Redesigning a Minibinder Against SufE

The target is the Fe-S metabolism protein SufE from Verrucomicrobiota.

Target sequence: MLRVLEPVATSTSLAARRDALLAQLGGFRHSQERLQWLVEQARQRPALAAEWKTEPHRVPGCLASLWLVAEVRGGRCHFQCDSDSQIVRAVAGLLCELYSDTAPGEILALPPDFLEQVGINQHLTANRRNVLSRVWERIRSFAEEQRREQDHANASRS

Starting binder sequence: MTEAAKRALVDRLKGLMDDREDERAPDRFERLLDDALRRNPDLDVAALFRIFVDFLNEFEEEVDRRRAAAAR

A model of the two together, with the target as the first chain:
């Protein structure tokens, strides 16, 4: 859990979590401090169980292995990931944690453009600079699918 | 990790900086760093991340120099 980012209750909005994350990342003066913090946050996250490290969950386009699992609980999306690169795992995990426990419409309203503004890609090799976009594509696609399911449910009630 | 083991890791990582013209050097650097992080969960890696960031900056400068030379 990103306790440093969320000093208040765990049911905060995505926009509030985004603002807290920006404040955290913007407080670092040097790139290595930001990277160190990202890796330390990732070390506190549980590894993805081996049964989920399968081809359907593979995020393509990265030299490092990267898996992402998405699910819905109580109308809210949840994401987990893992990678054989600790740096890729840190960046992908940050996105997964940010967008977890979030309604599909809320996710779709807030793409992660703000992370480019704080220079997260500067911590990646050239071969891995697309991690943010690859992970976002999977999160957005899942949220769009879930919103369509919600829209069908709402239409059925009329 | 002992101070001697840490110094040896730093020396290996700095050795990869000398190979920065090799397109695969960034991946080798990251694999060594990833291995160290995985094997040493309590490792304070501030110095190692500084070396990694310096490597990435120097690698990108070398790529830019090669592009400029090829344009002549």
């Amino acid at each position: 859990m990103l306790r440093v980012l969320e000093p208040v209750a765990t049911s905060t909005s995505l926009a509030a979590r985004r603002d807290a994350l920006l404040a955290q990342l913007g407080g670092f003066r040097h790139s290595q401090e930001r990277l160190q913090w990202l890796v330390e946050q990732a070390r506190q996250r549980p590894a993805l169980a081996a049964e989920w490290k399968t081809e359907p969950h593979r995020v393509p386009g990265c030299l490092a292995s990267l898996w992402l699992v998405a699910e819905v609980r109580g109308g809210r999306c949840h994401f987990q990931c893992d990678s054989d690169s600790q740096i890729v795992r840190a960046v992908a995990g940050l996105l997964c944690e940010l967008y977890s426990d979030t309604a599909p419409g809320e996710i779709l309203a807030l793409p992660p453009d703000f992370l480019e503004q704080v220079g997260i890609n500067q911590h990646l090799t050239a071969n891995r600079r697309n991690v943010l976009s690859r992970v976002w594509e999977r999160i957005r696609s899942f949220a769009e699918e879930q919103r369509r399911e919600q829209d069908h449910a709402n239409a059925s009630r009329s | 990790m002992t101070e001697a083991a840490k110094r040896a890791l730093v020396d290996r990582l700095k050795g990869l900086m000398d190979d920065r013209e090799d397109e695969r050097a960034p991946d080798r650097f990251e694999r060594l760093l990833d291995d160290a992080l995985r094997r040493n969960p309590d490792l304070d890696v501030a110095a190692l991340f500084r070396i990694f960031v310096d490597f990435l900056n120097e690698f990108e400068e070398e790529v830019d120099r090669r592009r400029a030379a090829a344009a002549r």

All structures and effects on binding described here are computed rather than measured, so they may be mistaken.

The first trial makes three substitutions in the binder, Pro41Val in a loop and Phe49Tyr and Glu60Ser in helix 3, and the variant ranks worse than the starting design. Neither binder can be placed reliably on the target, so there are no contacts to explain the difference. The starting design remains the template, meaning the best design so far and the one on which the next trial is built.

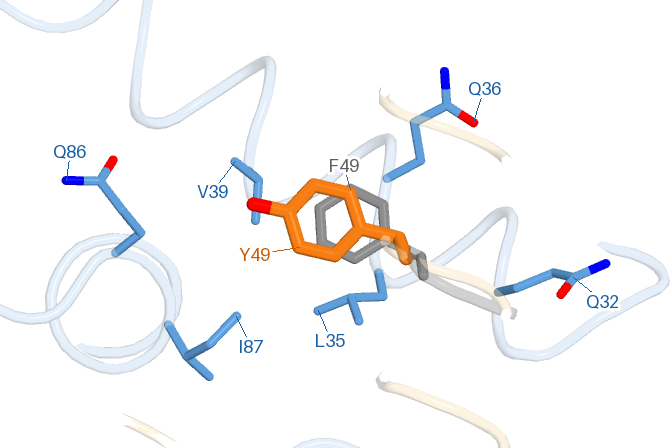
Phe49Tyr, with the old side chain in gray, the new one in orange, and target residues including Leu35, Gln36 and Val39 in blue. These views use one predicted model apiece and draw its polar contacts as dashes; a bond that most other predictions lack is treated as absent in the text.

The second trial combines Asp34Glu in helix 2 with Pro41Leu in the loop and is predicted to weaken binding. One substitution lengthens an acidic side chain, and the other frees a backbone that proline had constrained. The binding mode is still uncertain, and the effects of the two cannot be separated.

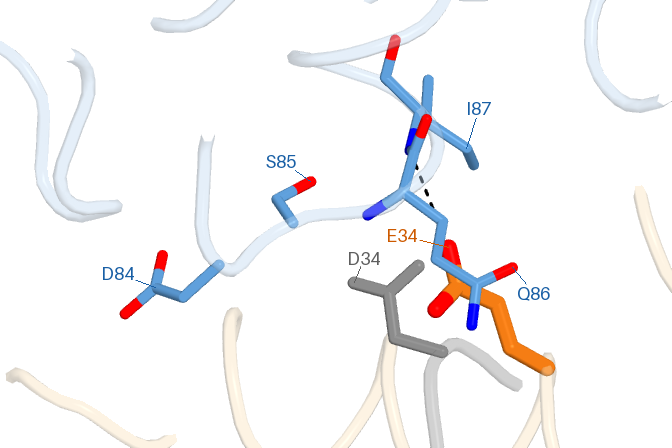
Asp34Glu, shown with target residues Asp84, Ser85, Gln86 and Ile87.

In the third trial, Pro26Tyr and Asp34His in helix 2 accompany Leu56Trp in helix 3, and predicted affinity decreases. Aromatic rings can bury a large surface when they meet a matching site, but these produce no well-defined complex. All three are discarded.

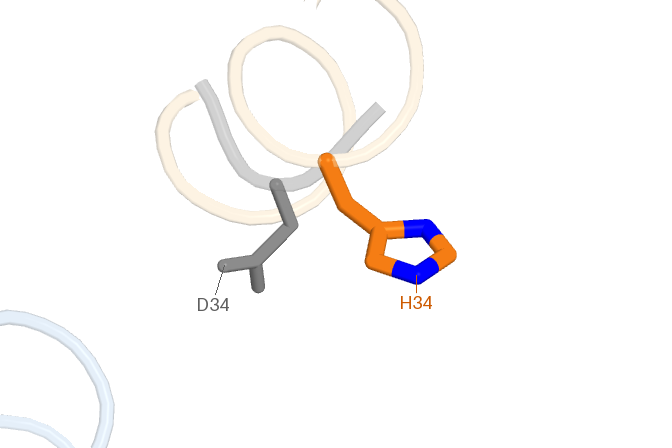
Asp34His in an overlay of the two binders, with no target residue close enough to be drawn.

The fourth trial makes Leu33Met alone, in helix 2, and is predicted to be deleterious. Methionine is hydrophobic like leucine, though unbranched and more flexible. Without a dependable model of either complex the cause stays open, and the template is unchanged.

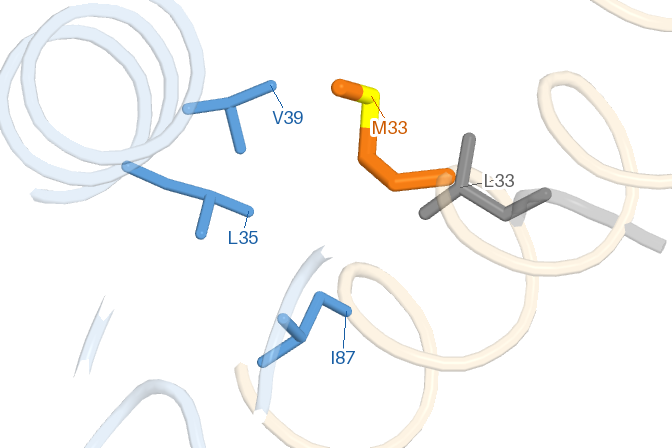
Leu33Met, shown with target residues Leu35, Val39 and Ile87.

The fifth trial pairs Asp27Glu in helix 2 with Leu43Ile in the loop that follows it, and the variant is predicted to bind better. For the first time the binder takes up a well-defined position on SufE. Its Glu27 rests against target Thr125, while its Ile43 only grazes target Arg43. The extra methylene of glutamate may help it reach the threonine, but either substitution could be responsible for the gain. Both enter the template.

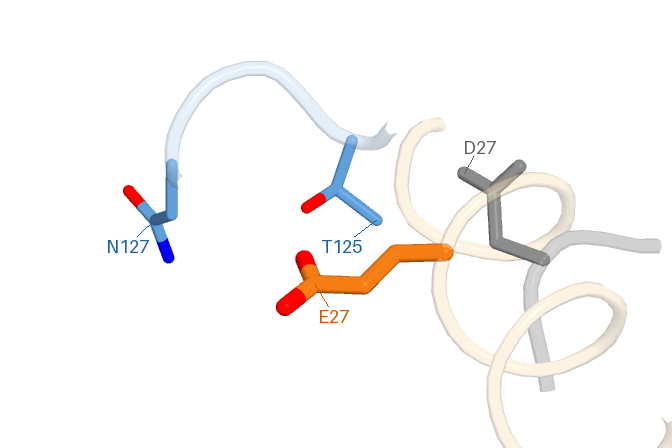
Asp27Glu in an overlay of the two binders, with target residues Thr125 and Asn127.

Leu33Ile, the sixth trial, ranks worse than this new template. Binder Leu33 lightly brushes the target's hydrophobic Leu35 and Ile87, whereas isoleucine makes no lasting contact. Binder Val45 also loses its packing against target Arg43. Isoleucine branches closer to the backbone, so a likely reading is that the shape of this side chain matters as well as its hydrophobicity. Leucine stays.

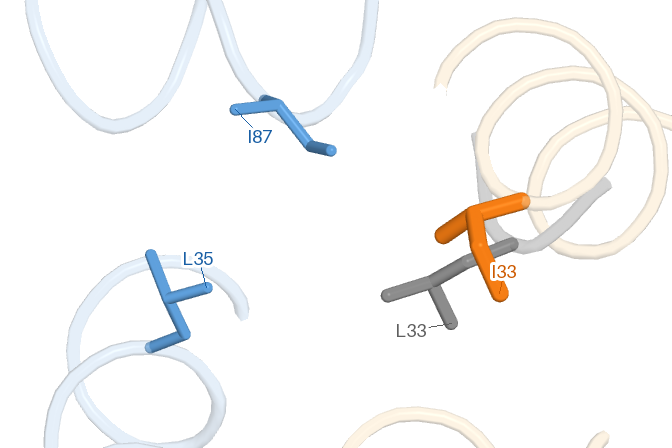
Leu33Ile, shown with target residues Leu35 and Ile87.

The seventh trial introduces Met17Leu in helix 1 and Glu30His in helix 2, and predicted affinity decreases sharply. In the template, Met17 has no persistent contact with SufE, but Glu30 lies against target Ile87 and Leu124 and forms a hydrogen bond to the backbone of target Thr125. The variant no longer has a reliable binding mode and is dropped. The contacts cast suspicion on Glu30His, although this pair cannot establish that.

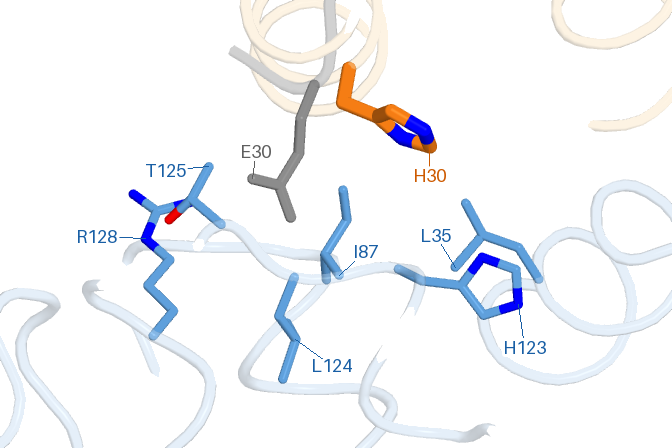
Glu30His overlaid on the template complex, with target residues including Ile87, Leu124, Thr125 and Arg128.

The eighth trial, Glu30Ala on its own, is predicted to weaken binding greatly. Alanine suits a helix well, but it has neither the reach to pack against target Ile87 and Leu124 nor a carboxylate to accept a hydrogen bond from the target backbone. The binder again loses its defined position. Taken with the histidine variant, this suggests that the site calls for the length and acidic tip of glutamate, which the template keeps.

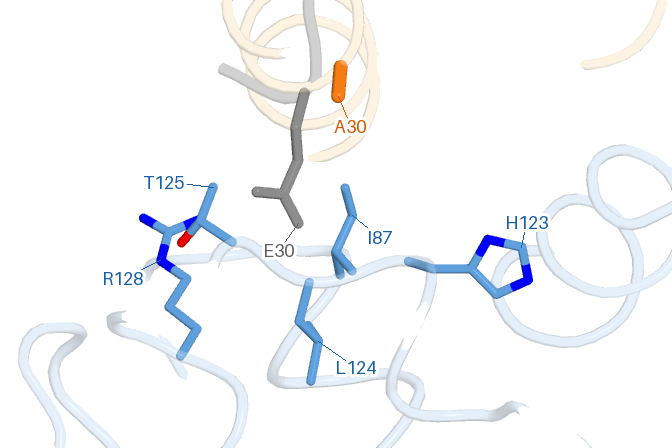
Glu30Ala overlaid on the template complex, with target residues Ile87, His123, Leu124, Thr125 and Arg128.

In the ninth trial, Leu33Met is joined by Asn40Asp in the loop, and the variant is predicted to bind worse. Both original residues make only glancing contacts, Leu33 with target Leu35 and Ile87, and Asn40 with target Arg43. An aspartate near an arginine might be expected to form a salt bridge, yet the variant cannot be placed with any certainty. Such light contacts do little to explain the result, and neither substitution is kept.

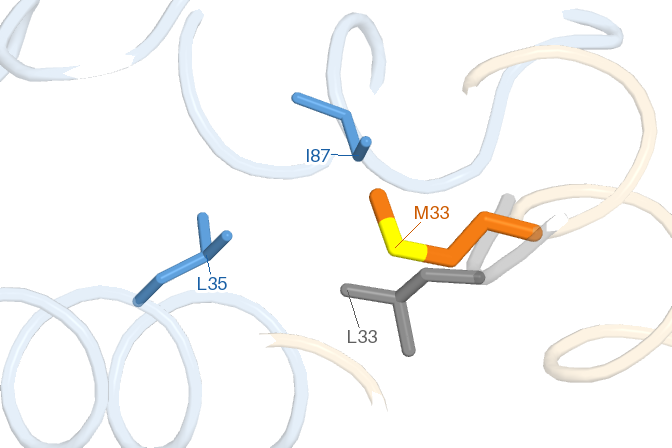
Leu33Met, shown with target residues Leu35 and Ile87.

The tenth trial combines Glu27Gly, Asp34Asn and Phe49Val and ranks far worse. All three alter the interface. In the template, Glu27 touches target Thr125, Asp34 engages the target from Ser85 to Ile87 and at Arg128, and Phe49 lies against target Leu35 and Gln36. Glycine removes a side chain and tends to destabilize helices, asparagine removes a charge, and valine offers much less surface than a phenyl ring. Any of these could account for the loss of a defined complex, and the template stands.

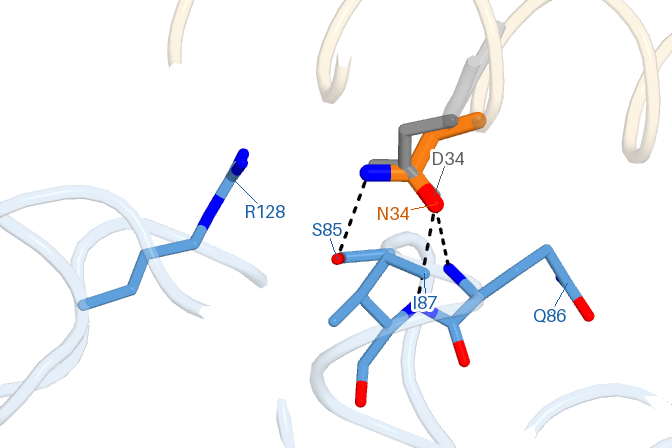
Asp34Asn, shown with target residues Ser85, Gln86, Ile87 and Arg128.

The eleventh trial reverses a charge in helix 2 with Arg31Asp and is predicted to strengthen binding. Binder Arg31 had no stable partner on the target, whereas Asp31 forms a salt bridge with target Arg128. The neighboring binder residue Glu30 also gains a hydrogen bond to target Thr125. The substitution probably replaces an unfavorable approach of like charges with an attraction. Asp31 is carried forward.

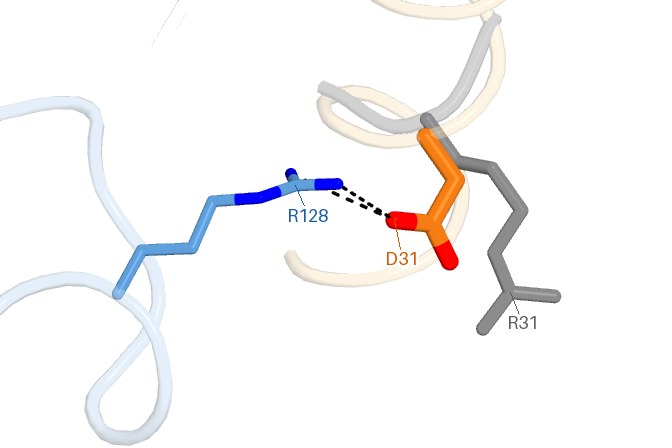
Arg31Asp, shown with target residue Arg128.

Val45His in helix 3, the twelfth trial, is predicted to be strongly deleterious. The binder's valine nestles against Val39, Glu40 and Arg43 on a target helix, where even the charged residues offer nonpolar stretches of side chain. With histidine, no reliable complex emerges. The imidazole ring is probably too large or too polar for this spot, and valine is retained.

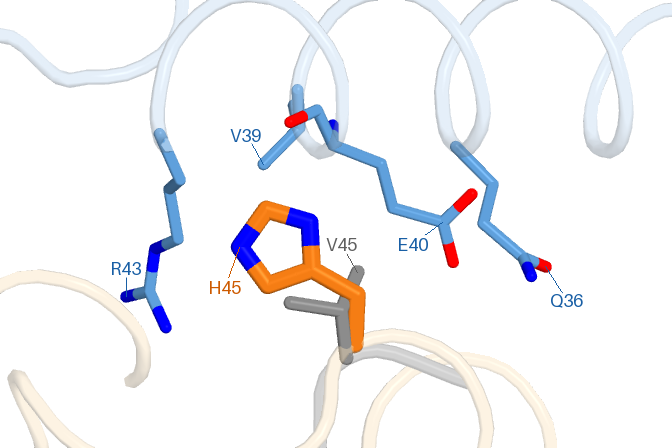
Val45His overlaid on the template complex, with target residues Gln36, Val39, Glu40 and Arg43.

The thirteenth trial makes Asp11Glu in helix 1 and Leu37Lys in helix 2, and the variant is predicted to bind far worse. Binder Asp11 has no sustained contact with SufE. Binder Leu37, however, packs against target Val39 and Gln86, and its backbone forms a hydrogen bond with target Arg43. Lysine would bring a positive charge into this packing and near that arginine. This is the likelier reason that the binding mode becomes uncertain, though Asp11Glu is not excluded. Both are discarded.

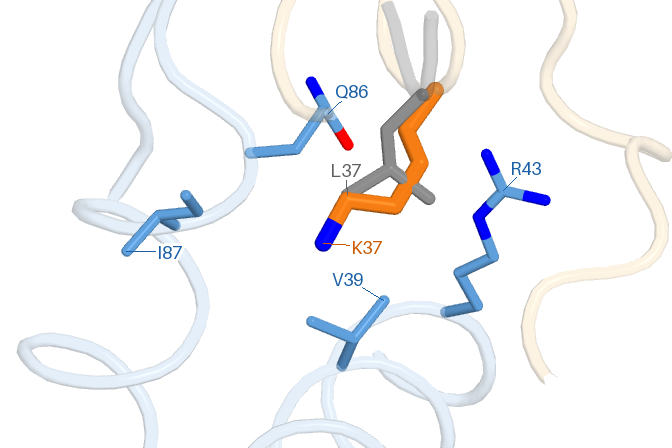
Leu37Lys overlaid on the template complex, with target residues Val39, Arg43, Gln86 and Ile87.

In the fourteenth trial Asp34Asn is made alone, and predicted affinity decreases steeply. Binder Asp34 sits against target Ser85 and Ile87, hydrogen bonds to Ser85 and to the backbone of Gln86 and Ile87, and forms a salt bridge with target Arg128. Asparagine is almost the same size, but it is neutral and replaces an oxygen that accepts hydrogen bonds with an amide group that donates them. This change is enough to leave the binder without a settled position, which suggests that the network depends on the carboxylate. The template keeps Asp34.

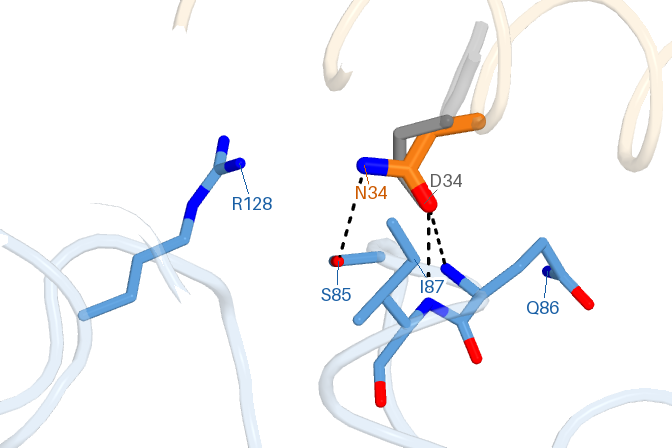
Asp34Asn, drawn alongside target residues Ser85, Gln86, Ile87 and Arg128.

The fifteenth trial, Leu9Ile in helix 1, is predicted to be beneficial. Neither side chain has a lasting contact with the target, and binder Glu30 actually loses its recently gained hydrogen bond to target Thr125. The contacts therefore do not explain the improvement, which might arise from packing within the binder. Ile9 joins the template.

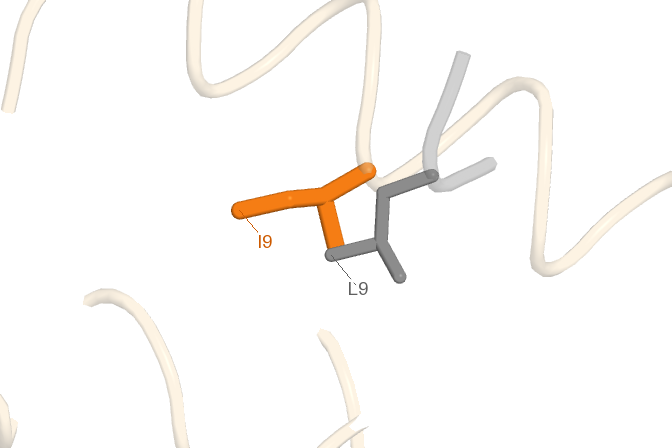
Leu9Ile, with no target residue close enough to be drawn.

The sixteenth trial brings together Glu21Asp in the loop before helix 2 and Glu23Asp and Pro26Arg within that helix, and it ranks better. Binder positions 21 and 23 make no consistent target contact before or after, and Arg26 skims target Thr125 much as proline did. The new contact appears elsewhere, between binder Leu56 in helix 3 and target Gln32. A small shift in how the binder sits is plausible, but it cannot be assigned to one substitution. All three are kept.

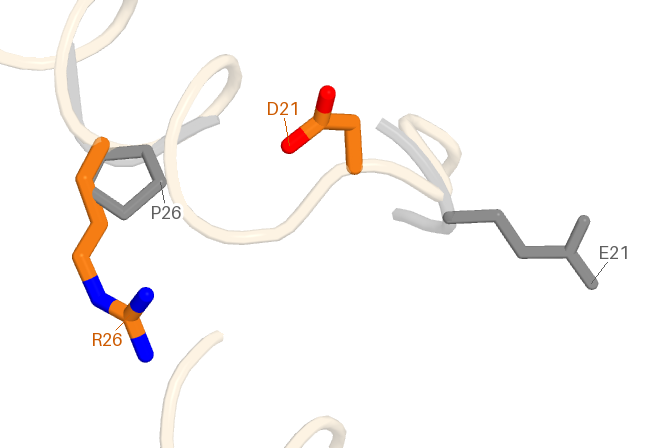
Pro26Arg and Glu21Asp, with no target residue close enough to be drawn.

With Asp22Glu and Leu32Val, both in helix 2, predicted affinity increases in the seventeenth trial. Neither position holds a contact with SufE in either design, but binder Leu33 now packs against target Ile87. A smaller neighbor at position 32 may let the helix settle differently, although Asp22Glu could also contribute. The pair passes into the template.

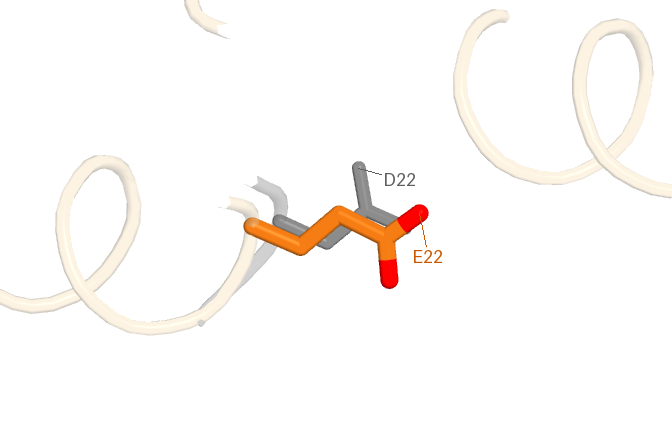
Asp22Glu, with no target residue close enough to be drawn.

The eighteenth trial, Asp34Tyr, is predicted to weaken binding severely. It removes the carboxylate that links the target's Ser85 to Ile87 segment with target Arg128, and the variant has no dependable placement. The bulky ring may crowd the site, but since the much smaller asparagine also ranks far worse, the missing carboxylate is the simpler explanation. The substitution is rejected.

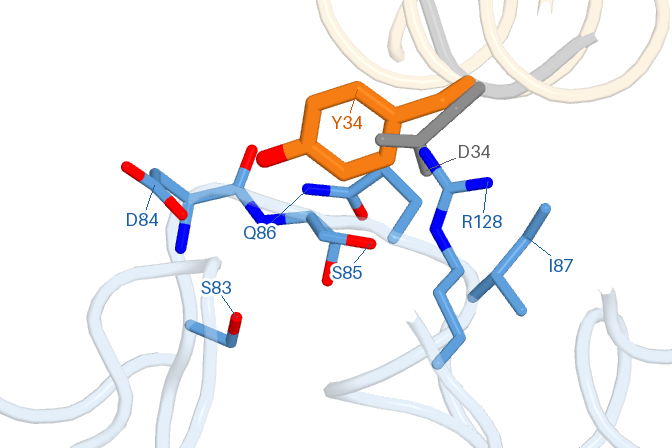
Asp34Tyr overlaid on the template complex, with target residues including Ser85, Gln86, Ile87 and Arg128.

The best design is thus the template from the seventeenth trial. It carries Leu9Ile, Glu21Asp, Asp22Glu, Glu23Asp, Pro26Arg, Asp27Glu, Arg31Asp, Leu32Val and Leu43Ile. It is predicted to bind far better than the starting design, and its interface is modelled with confidence.

Final binder sequence: MTEAAKRAIVDRLKGLMDDRDEDRARERFEDVLDDALRRNPDIDVAALFRIFVDFLNEFEEEVDRRRAAAAR

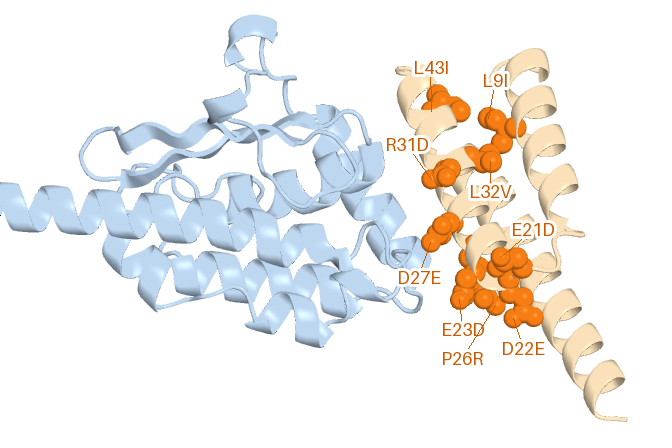
The final complex, with the target in pale blue, the binder in pale orange, and side chains that differ from the starting design as orange spheres.

Against this target, the predictions favor an acidic patch on binder helix 2. Asp34 hydrogen bonds to the target's Ser85 to Ile87 segment and Glu30 to target Thr125, and in the final model both join Asp31 in salt bridges with target Arg128. Binder Glu27 adds packing against target Thr125. Single substitutions support a carboxylate at each of positions 30, 31 and 34, whereas the evidence for Glu27 comes only from combined changes.

Beside this patch, the predictions favor hydrophobic side chains of a particular shape. Binder Leu33 meets target Ile87, and binder Leu37 meets target Val39 and Gln86. From binder helix 3, the compact Val45, the aromatic Phe49, and Val53 and Leu56 line the target helix between Gln32 and Arg43, though of these only Val45 is tested alone. The binder's connecting loop contributes backbone hydrogen bonds from Asn40 and Pro41 to target Arg43.

The changes to avoid, by these predictions, are removing the acid at binder position 30 or 34, exchanging Leu33 even for a similar residue, and placing a larger polar or charged side chain at position 45 or, probably, 37. With those residues preserved, predicted affinity can still increase through mostly conservative substitutions at positions that have little or no contact with the target.